Substitutions in a nanobody against a DivIVA domain-containing protein

The target is a DivIVA domain-containing protein from Actinomycetes.

Target sequence: MSQYFQVGKVDLWNPSNRVAELFVRTSEAVAPLVGVPTGIGPMRADDYEIDLDVFVGFVDALVSQYRRSSHPILRSLLEGFLATALVLVDRADRDLPALRADAPLDPRDVSVGADGISPLGDAERLKQLAVAQARAMPR

Starting nanobody, numbered sequentially rather than by an antibody scheme: QVQLQESGGGLVEAGGSLRLSCLGSGLTLSDLRMGWFRQAPGKEREFVASIRSVGNPTNYADSVKGRFTISRDNAKNTVYLQMSSLKPEDTAVYYCAGGNLLISPVWGQGTQVTVSS

Folding the sequences together gives this model.
């Protein structure tokens, strides 16, 4: 069985029931870090309706927390959820100010860590992970 | 190999019309915010028009509103700029660009539009 995450008539993601429930419960678990509602509505007829403005605000606040935190464990625990959430925001064709802060449009300004991947806490790292995760996120 | 390639530029008399095309290779333009930009000699590159990926909302620079129309044909992986009522001040190299939240922008090589009086 599968469920949909939707904004109006636009389907953003069609995970299995188990993955959908994990994503929703993870969003609820991390929401207190930023003190705002998630924007993910209750399941109705096997679908989750996303209040897009609220969800974008929630994800943007978490991206800001991820980038500004000095806690590597906090960053590590948030990272998978954020990468998945970024795919949803991207598919809804929205922007995240916290993701673009201090980032020029020139790809040559991208920094990389010792292993050739952007370091934990960087906006580019989240984008790289989101691009990779999108391949496993059917619509 | 990811590329955007513009075509359709040329010389046209003032008051005339021209349609520019932007063809994507190695990327799906329907997933991207697409835009047209232009750069006249000695000036900075300026925004002309954009089209979003969801619902296809459009936006235009004030200088071209009512004269230019951006559109896309997803089946052809192509974005267009229909230019009408052209003026000499529209003379520039026109660039197609595309991107979204997750990827760095991709730019085309540009196509020259020259409007004679």
């Amino acid at each position: 069985m599968s469920q949909y995450f939707q904004v109006g008539k636009v389907d953003l993601w069609n995970p299995s029931n188990r993955v959908a429930e994990l994503f929703v419960r993870t969003s609820e678990a991390v929401a207190p870090l930023v003190g705002v509602p998630t924007g993910i509505g209750p399941m109705r007829a096997d679908d989750y309706e996303i209040d897009l403005d609220v969800f974008v605000g929630f994800v943007d606040a978490l991206v800001s927390q991820y980038r500004r935190s000095s806690h590597p464990i906090l960053r590590s625990l948030l990272e998978g959820f954020l990468a998945t959430a970024l795919v949803l925001v991207d598919r809804a064709d929205r922007d995240l100010p916290a993701l673009r802060a201090d980032a020029p449009l020139d790809p040559r300004d991208v920094s990389v860590g010792a292993d050739g991947i952007s370091p934990l806490g960087d906006a580019e790292r989240l984008k790289q992970l989101a691009v990779a995760q999108a391949r496993a996120m059917p619509r | 190999q990811v590329q955007l390639q513009e075509s359709g530029g040329g010389l046209v008399e003032a008051g005339g019309s021209l349609r520019l095309s932007c063809l994507g290779s190695g990327l799906t333009l329907s997933d991207l915010r697409m835009g047209w930009f232009r750069q006249a000699p000695g000036k900075e590159r300026e925004f002309v028009a954009s089209i979003r990926s969801v619902g296809n909302p459009t936006n235009y620079a004030d200088s071209v509103k009512g004269r230019f129309t951006i559109s896309r044909d997803n089946a052809k992986n192509t974005v267009y700029l229909q230019m009408s009522s052209l003026k000499p001040e529209d003379t520039a190299v026109y660039y197609c660009a595309g991107g979204n939240l997750l990827i760095s922008p991709v730019w085309g090589q540009g196509t020259q539009v020259t409007v004679s009086s």

Nothing here was measured: every structure and every effect on binding is a model's prediction.

Trial 1. Does R33Y rate as positive, negative or null for predicted affinity? Result: Strongly negative. In CDR1, R33 forms salt bridges with target D93 and D95 and a hydrogen bond to the target's R94 backbone. With tyrosine, the model cannot place the binder reliably. This acidic loop probably needs the positive charge, so the starting design remains the template.

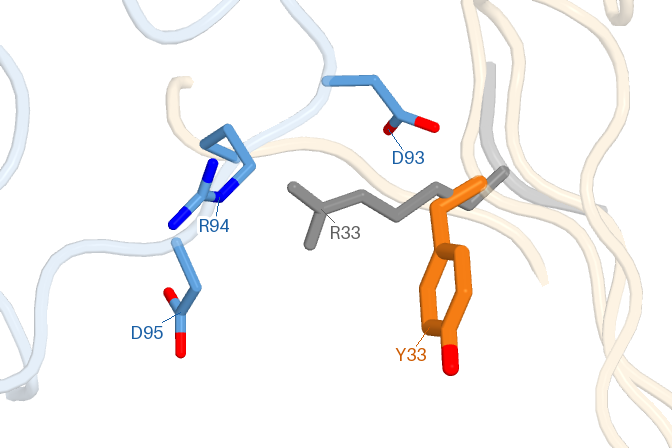
R33Y beside target D93, R94 and D95, with the old side chain gray, the new one orange and the target's residues blue. Each close-up shows one of several predicted models, with close polar atoms joined by dashes; the text goes by what most predictions agree on, which may be fewer bonds.

Trial 2. Put plainly, does R52K + N100L + L101D help or harm predicted binding? Result: It harms it greatly. In the template, CDR2's R52 pairs with target D93. In CDR3, N100 rests against target D90, while L101 nestles among target V89, D90, D95, L96 and L99. The variant has no dependable pose. An aspartate in that greasy, acid-edged site is a likely cause, though the substitutions cannot be separated.

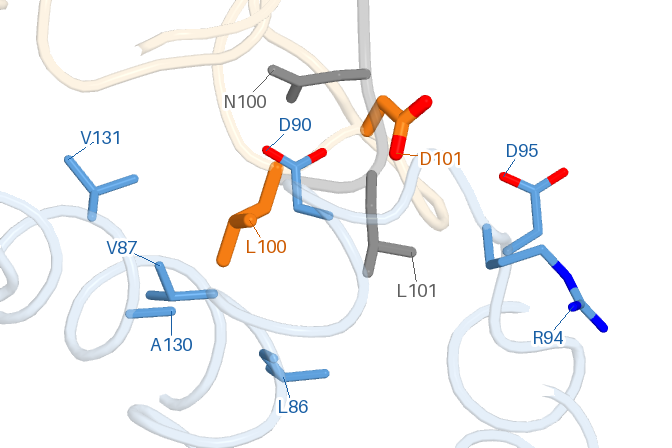
L101D and N100L near target L86, D90, R94 and D95.

Trial 3. Would S53Y be a predicted gain or loss for binding? Result: A gain. CDR2's S53 hydrogen-bonds only to target D93. Tyrosine keeps the backbone bond there, packs against target D90, R91 and D93, and hydrogen-bonds to D90's side chain and backbone. That longer reach seems to outweigh the loss of serine's side-chain bond and of binder V54's backbone bond to D93. S53Y joins the template.

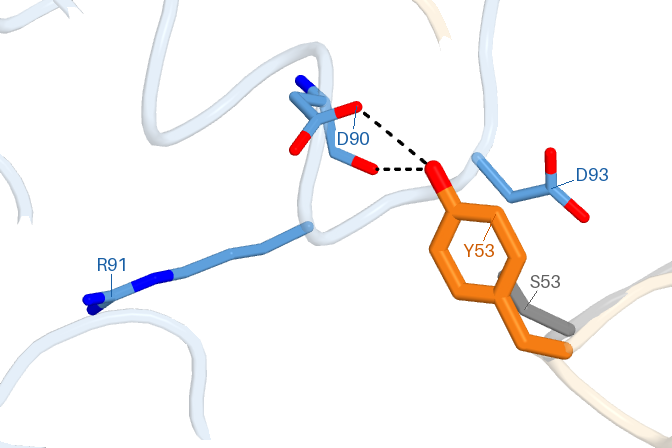
S53Y with target D90, R91 and D93.

Trial 4. Would you expect Y53R + V54Y to loosen the binder's hold? Result: No, the predicted hold tightens. Arginine at 53 still reaches the target's D90 backbone and adds a salt bridge to D90, although it sits near the like charge of target R139. Next door, V54 lay against target A92 and D93; tyrosine packs against R91 and D93 and hydrogen-bonds to R139 and the R91 backbone. Either set of new polar contacts could explain the gain, and both substitutions are carried forward.

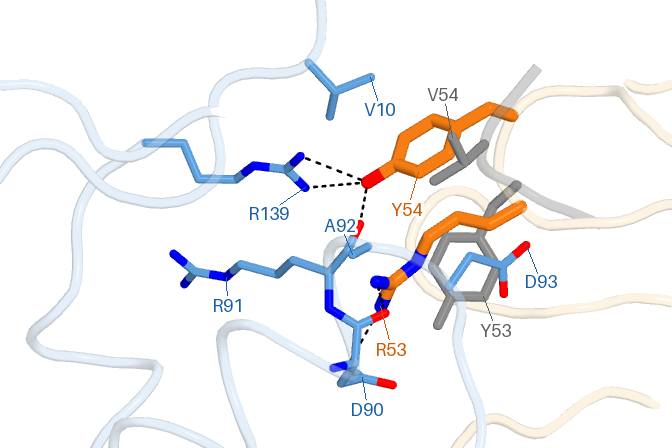
Y53R and V54Y among target D90, R91, A92, D93 and R139.

Trial 5. Is D31T + G99H + P105R positive, negative or null for predicted affinity? Result: Positive. Position 31 in CDR1 and positions 99 and 105 in CDR3 make no lasting contact before or after. Binder R53 now leans on target R91, but the contacts do not really explain the gain. A more positive binder may suit this acidic surface, or the loops may settle differently. All three enter the template.

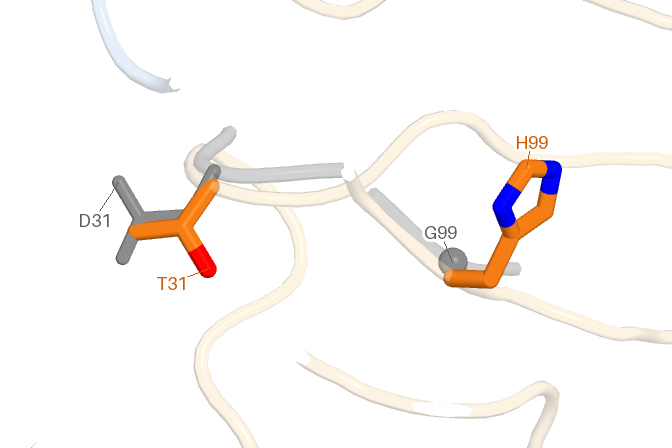
D31T and G99H, with no target residue close enough to draw.

Trial 6. Does R52Y + R53F + L101T help or harm binding in the model? Result: It harms it badly. The aromatic rings still touch target D93, but the salt bridges from binder 52 to D93 and from 53 to D90 disappear. Threonine at 101 gains a bond to the target's R94 backbone yet gives up leucine's packing with V89, D95, L96 and L99. Binder Y54 also loses target R91 and R139. Lost charge pairing and lost hydrophobic burial may both contribute.

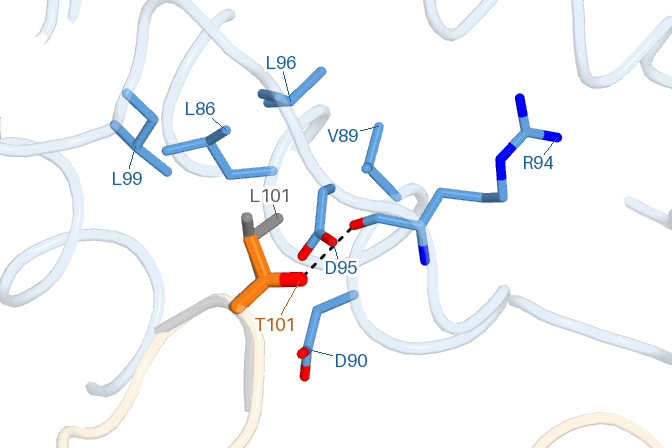
L101T near target V89, D90, R94, L96 and L99.

Trial 7. Would R53K be a gain or a loss for modelled binding? Result: Neither one. Lysine preserves the salt bridge and backbone bond to target D90. It drops the packing against target R91 but also avoids the close approach to R139. Either long, positive side chain appears to serve, and the template keeps R53.

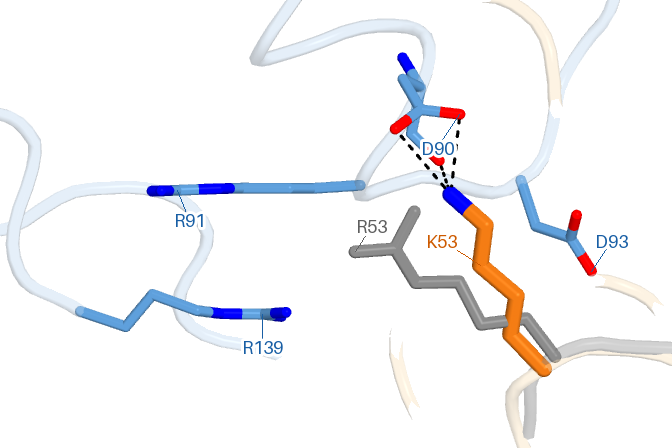
R53K with target D90, R91, D93 and R139.

Trial 8. Would you expect Y54V + H99D to weaken the binder's grip? Result: Yes, the predicted grip is far weaker. Valine touches only target D93, losing tyrosine's bonds to R91 and R139. Binder D99 merely grazes target L105, where histidine had no steady partner. The binder shifts, and its R33 loses the salt bridge to D93 and the bond to R94. The shorter side chain, the added negative charge or both could be responsible.

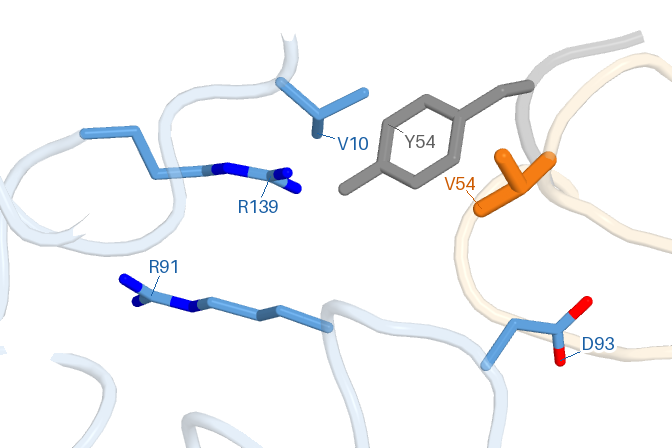
Y54V near target V10, R91, D93 and R139.

Trial 9. How does R53L + L102E + I103V rate for predicted affinity: positive, negative or null? Result: Strongly negative. No trustworthy pose emerges. Leucine cannot replace R53's salt bridge to target D90. CDR3's L102 normally lies against target L86, D90, A130 and V131, a mostly nonpolar helical patch where glutamate is probably unwelcome. Binder I103 only brushes target V131, so it has less to lose.

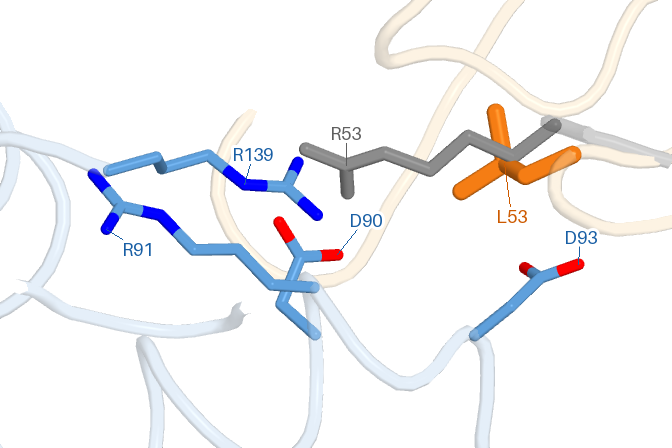
R53L laid onto the template's pose, with target D90, R91, D93 and R139.

Trial 10. Is R33W + Y54W + L102W predicted to help or harm binding? Result: To harm it severely. The model finds no convincing way to seat the binder. Tryptophan removes the charge that R33 offers target D93 and D95, and the hydroxyl that Y54 can offer the target's R91 backbone and R139. It may also be too bulky for L102's place between helices.

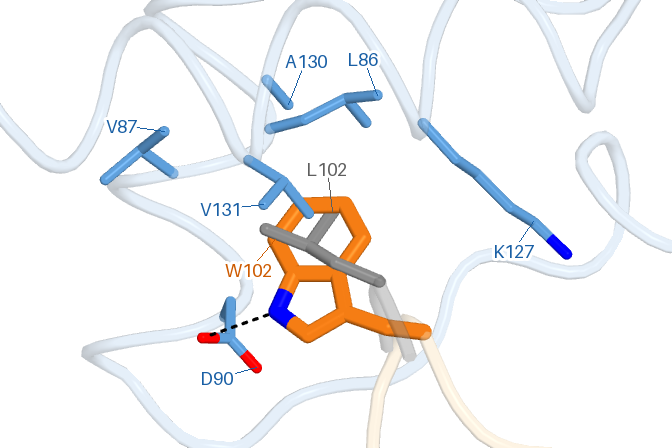
L102W near target L86, D90, K127, A130 and V131.

Trial 11. Would R33Q + Y54E + I103Y be a predicted gain or loss? Result: A large loss. None of the new side chains keeps steady contact, so R33's salt bridges and Y54's hydrogen bonds are gone, along with I103's light touch on target V131. Binder R52 picks up a salt bridge to target D95, and R53 one to D93, but these apparently cannot compensate.

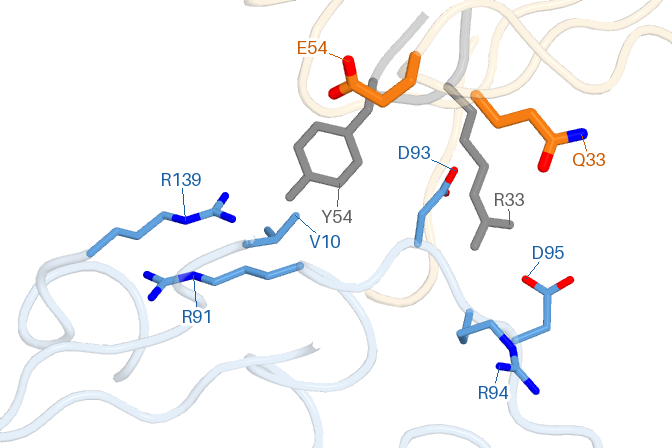
R33Q and Y54E near target R91, D93, R94, D95 and R139.

Trial 12. Would you expect L101D + L102A to loosen the hold on the target? Result: Yes, the model loosens it greatly and settles on no reliable pose. These leucines cover the target's nonpolar surface around L86, V89, L96, L99 and V131. Aspartate would bring negative charge near target D90 and D95, while alanine is probably too short to fill L102's place.

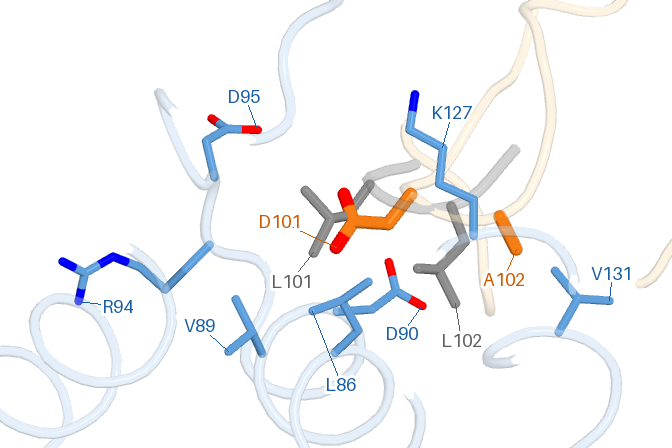
L101D and L102A laid onto the template's pose, near target L86, V89, D90, D95 and V131.

Trial 13. On the current template, is R33Y positive, negative or null for predicted affinity? Result: Strongly negative. This time a pose survives, with tyrosine packing against target D93 and hydrogen-bonding to it. However, the salt bridges to D93 and D95 and the bond to R94 vanish, and binder R53 and Y54 both stop packing against target R91. Neutral hydrogen bonds seem a poor replacement for arginine's charge.

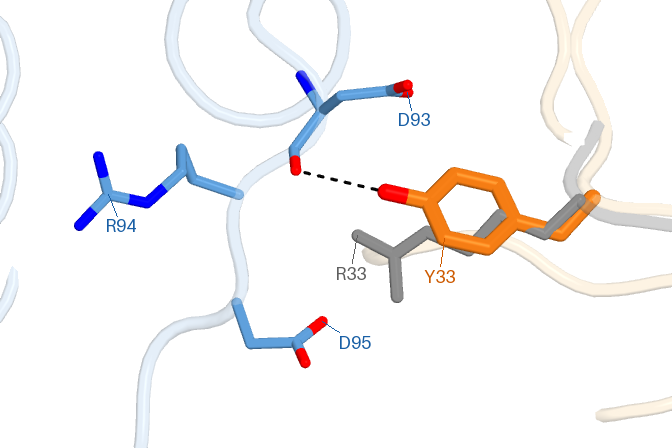
R33Y with target D93, R94 and D95.

Trial 14. Plainly, does Y54I + H99K + S104P help or harm modelled binding? Result: It harms it. Isoleucine packs against target A92 and D93 but cannot make tyrosine's hydrogen bonds, and binder R53 slips off target R91. CDR3 positions 99 and 104 have no steady partner before or after. Y54I is the visible suspect, although the others could alter the loop's shape.

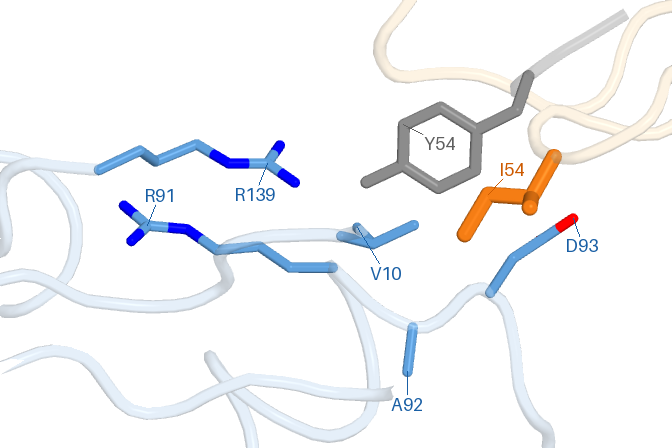
Y54I near target R91, A92, D93 and R139.

Trial 15. Would N100K + L101F + L102N be a gain or a loss for predicted binding? Result: A large loss, with no credible pose. Lysine might seem a good partner for target D90, which N100 touches. But phenylalanine may fit L101's site poorly, and asparagine puts a polar group on L102's greasy patch. Any benefit from the lysine cannot be seen here.

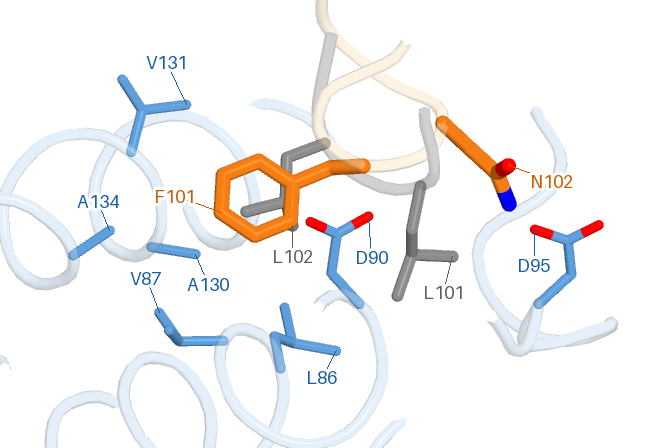
L101F and L102N near target L86, D90, D95, A130 and V131.

Trial 16. Would you expect L101R to loosen the binder's hold? Result: Yes, the predicted hold is far looser, and the binder's position becomes uncertain. Although target D90 and D95 are nearby, leucine also packs against V89, L96 and L99. This lone substitution suggests that the site needs a compact hydrophobic side chain, even with acids at its edge.

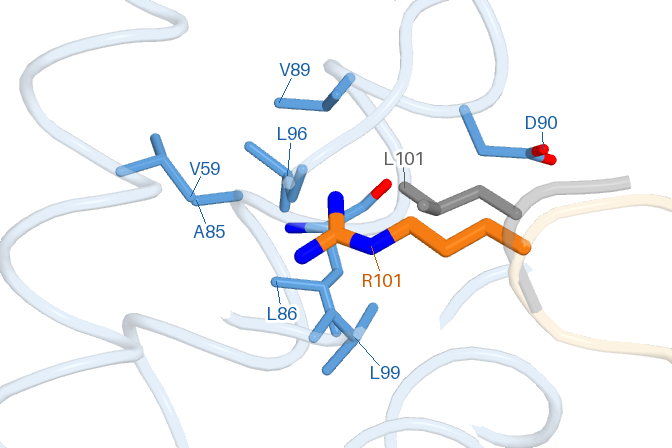
L101R laid onto the template's pose, near target L86, V89, D90, L96 and L99.

Trial 17. Does Y54I + H99K + R105A rate as positive, negative or null for predicted affinity? Result: Negative. Isoleucine again sits against target A92 and D93 without tyrosine's bonds to R91 and R139. Binder positions 99 and 105 still make no steady contact. The pose shifts, with binder R33 gaining a bond to the target's D93 backbone and R53 leaving R91. The repeated loss points toward Y54I, but H99K accompanies it both times.

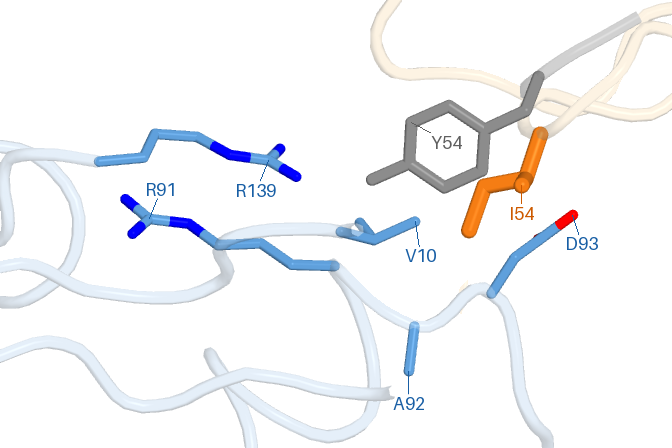
Y54I with target V10, R91, A92, D93 and R139.

The best design is the template from trial 5, carrying D31T + S53R + V54Y + G99H + P105R. It is predicted to bind far better than the start, with a confidently modelled interface.

Final sequence: QVQLQESGGGLVEAGGSLRLSCLGSGLTLSTLRMGWFRQAPGKEREFVASIRRYGNPTNYADSVKGRFTISRDNAKNTVYLQMSSLKPEDTAVYYCAGHNLLISRVWGQGTQVTVSS

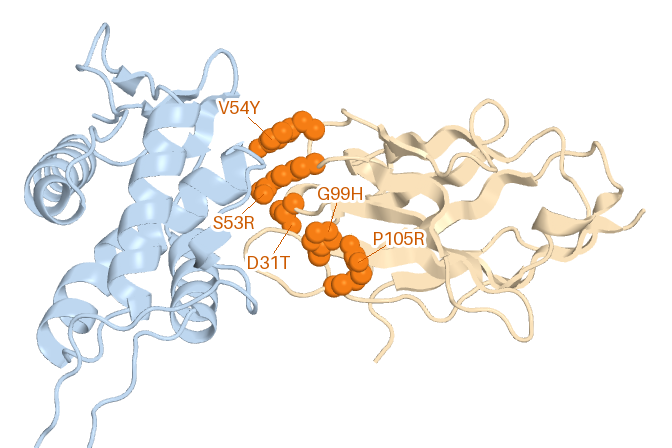
The final complex, with the target pale blue, the binder pale orange and side chains that differ from the start as orange spheres.

The predictions favor a binder that meets the target's acidic D90, D93 and D95 with positive charge and covers the adjoining nonpolar surface with leucines. Binder R33 should pair with D93 and D95, R52 with D93, and arginine or lysine at 53 with D90. Tyrosine is preferred at 54, where it reaches target R91 and R139. In CDR3, N100 rests on target D90, L101 fills the site by V89, L96 and L99, and L102 covers L86, A130 and V131.

The evidence is most direct at binder positions 33, 53 and 101, which were each changed alone; the other preferences rest on combined substitutions. The predictions argue against neutralizing the arginines, replacing Y54, adding acids near the interface, or swapping either leucine for a charged, polar, much smaller or bulkier residue.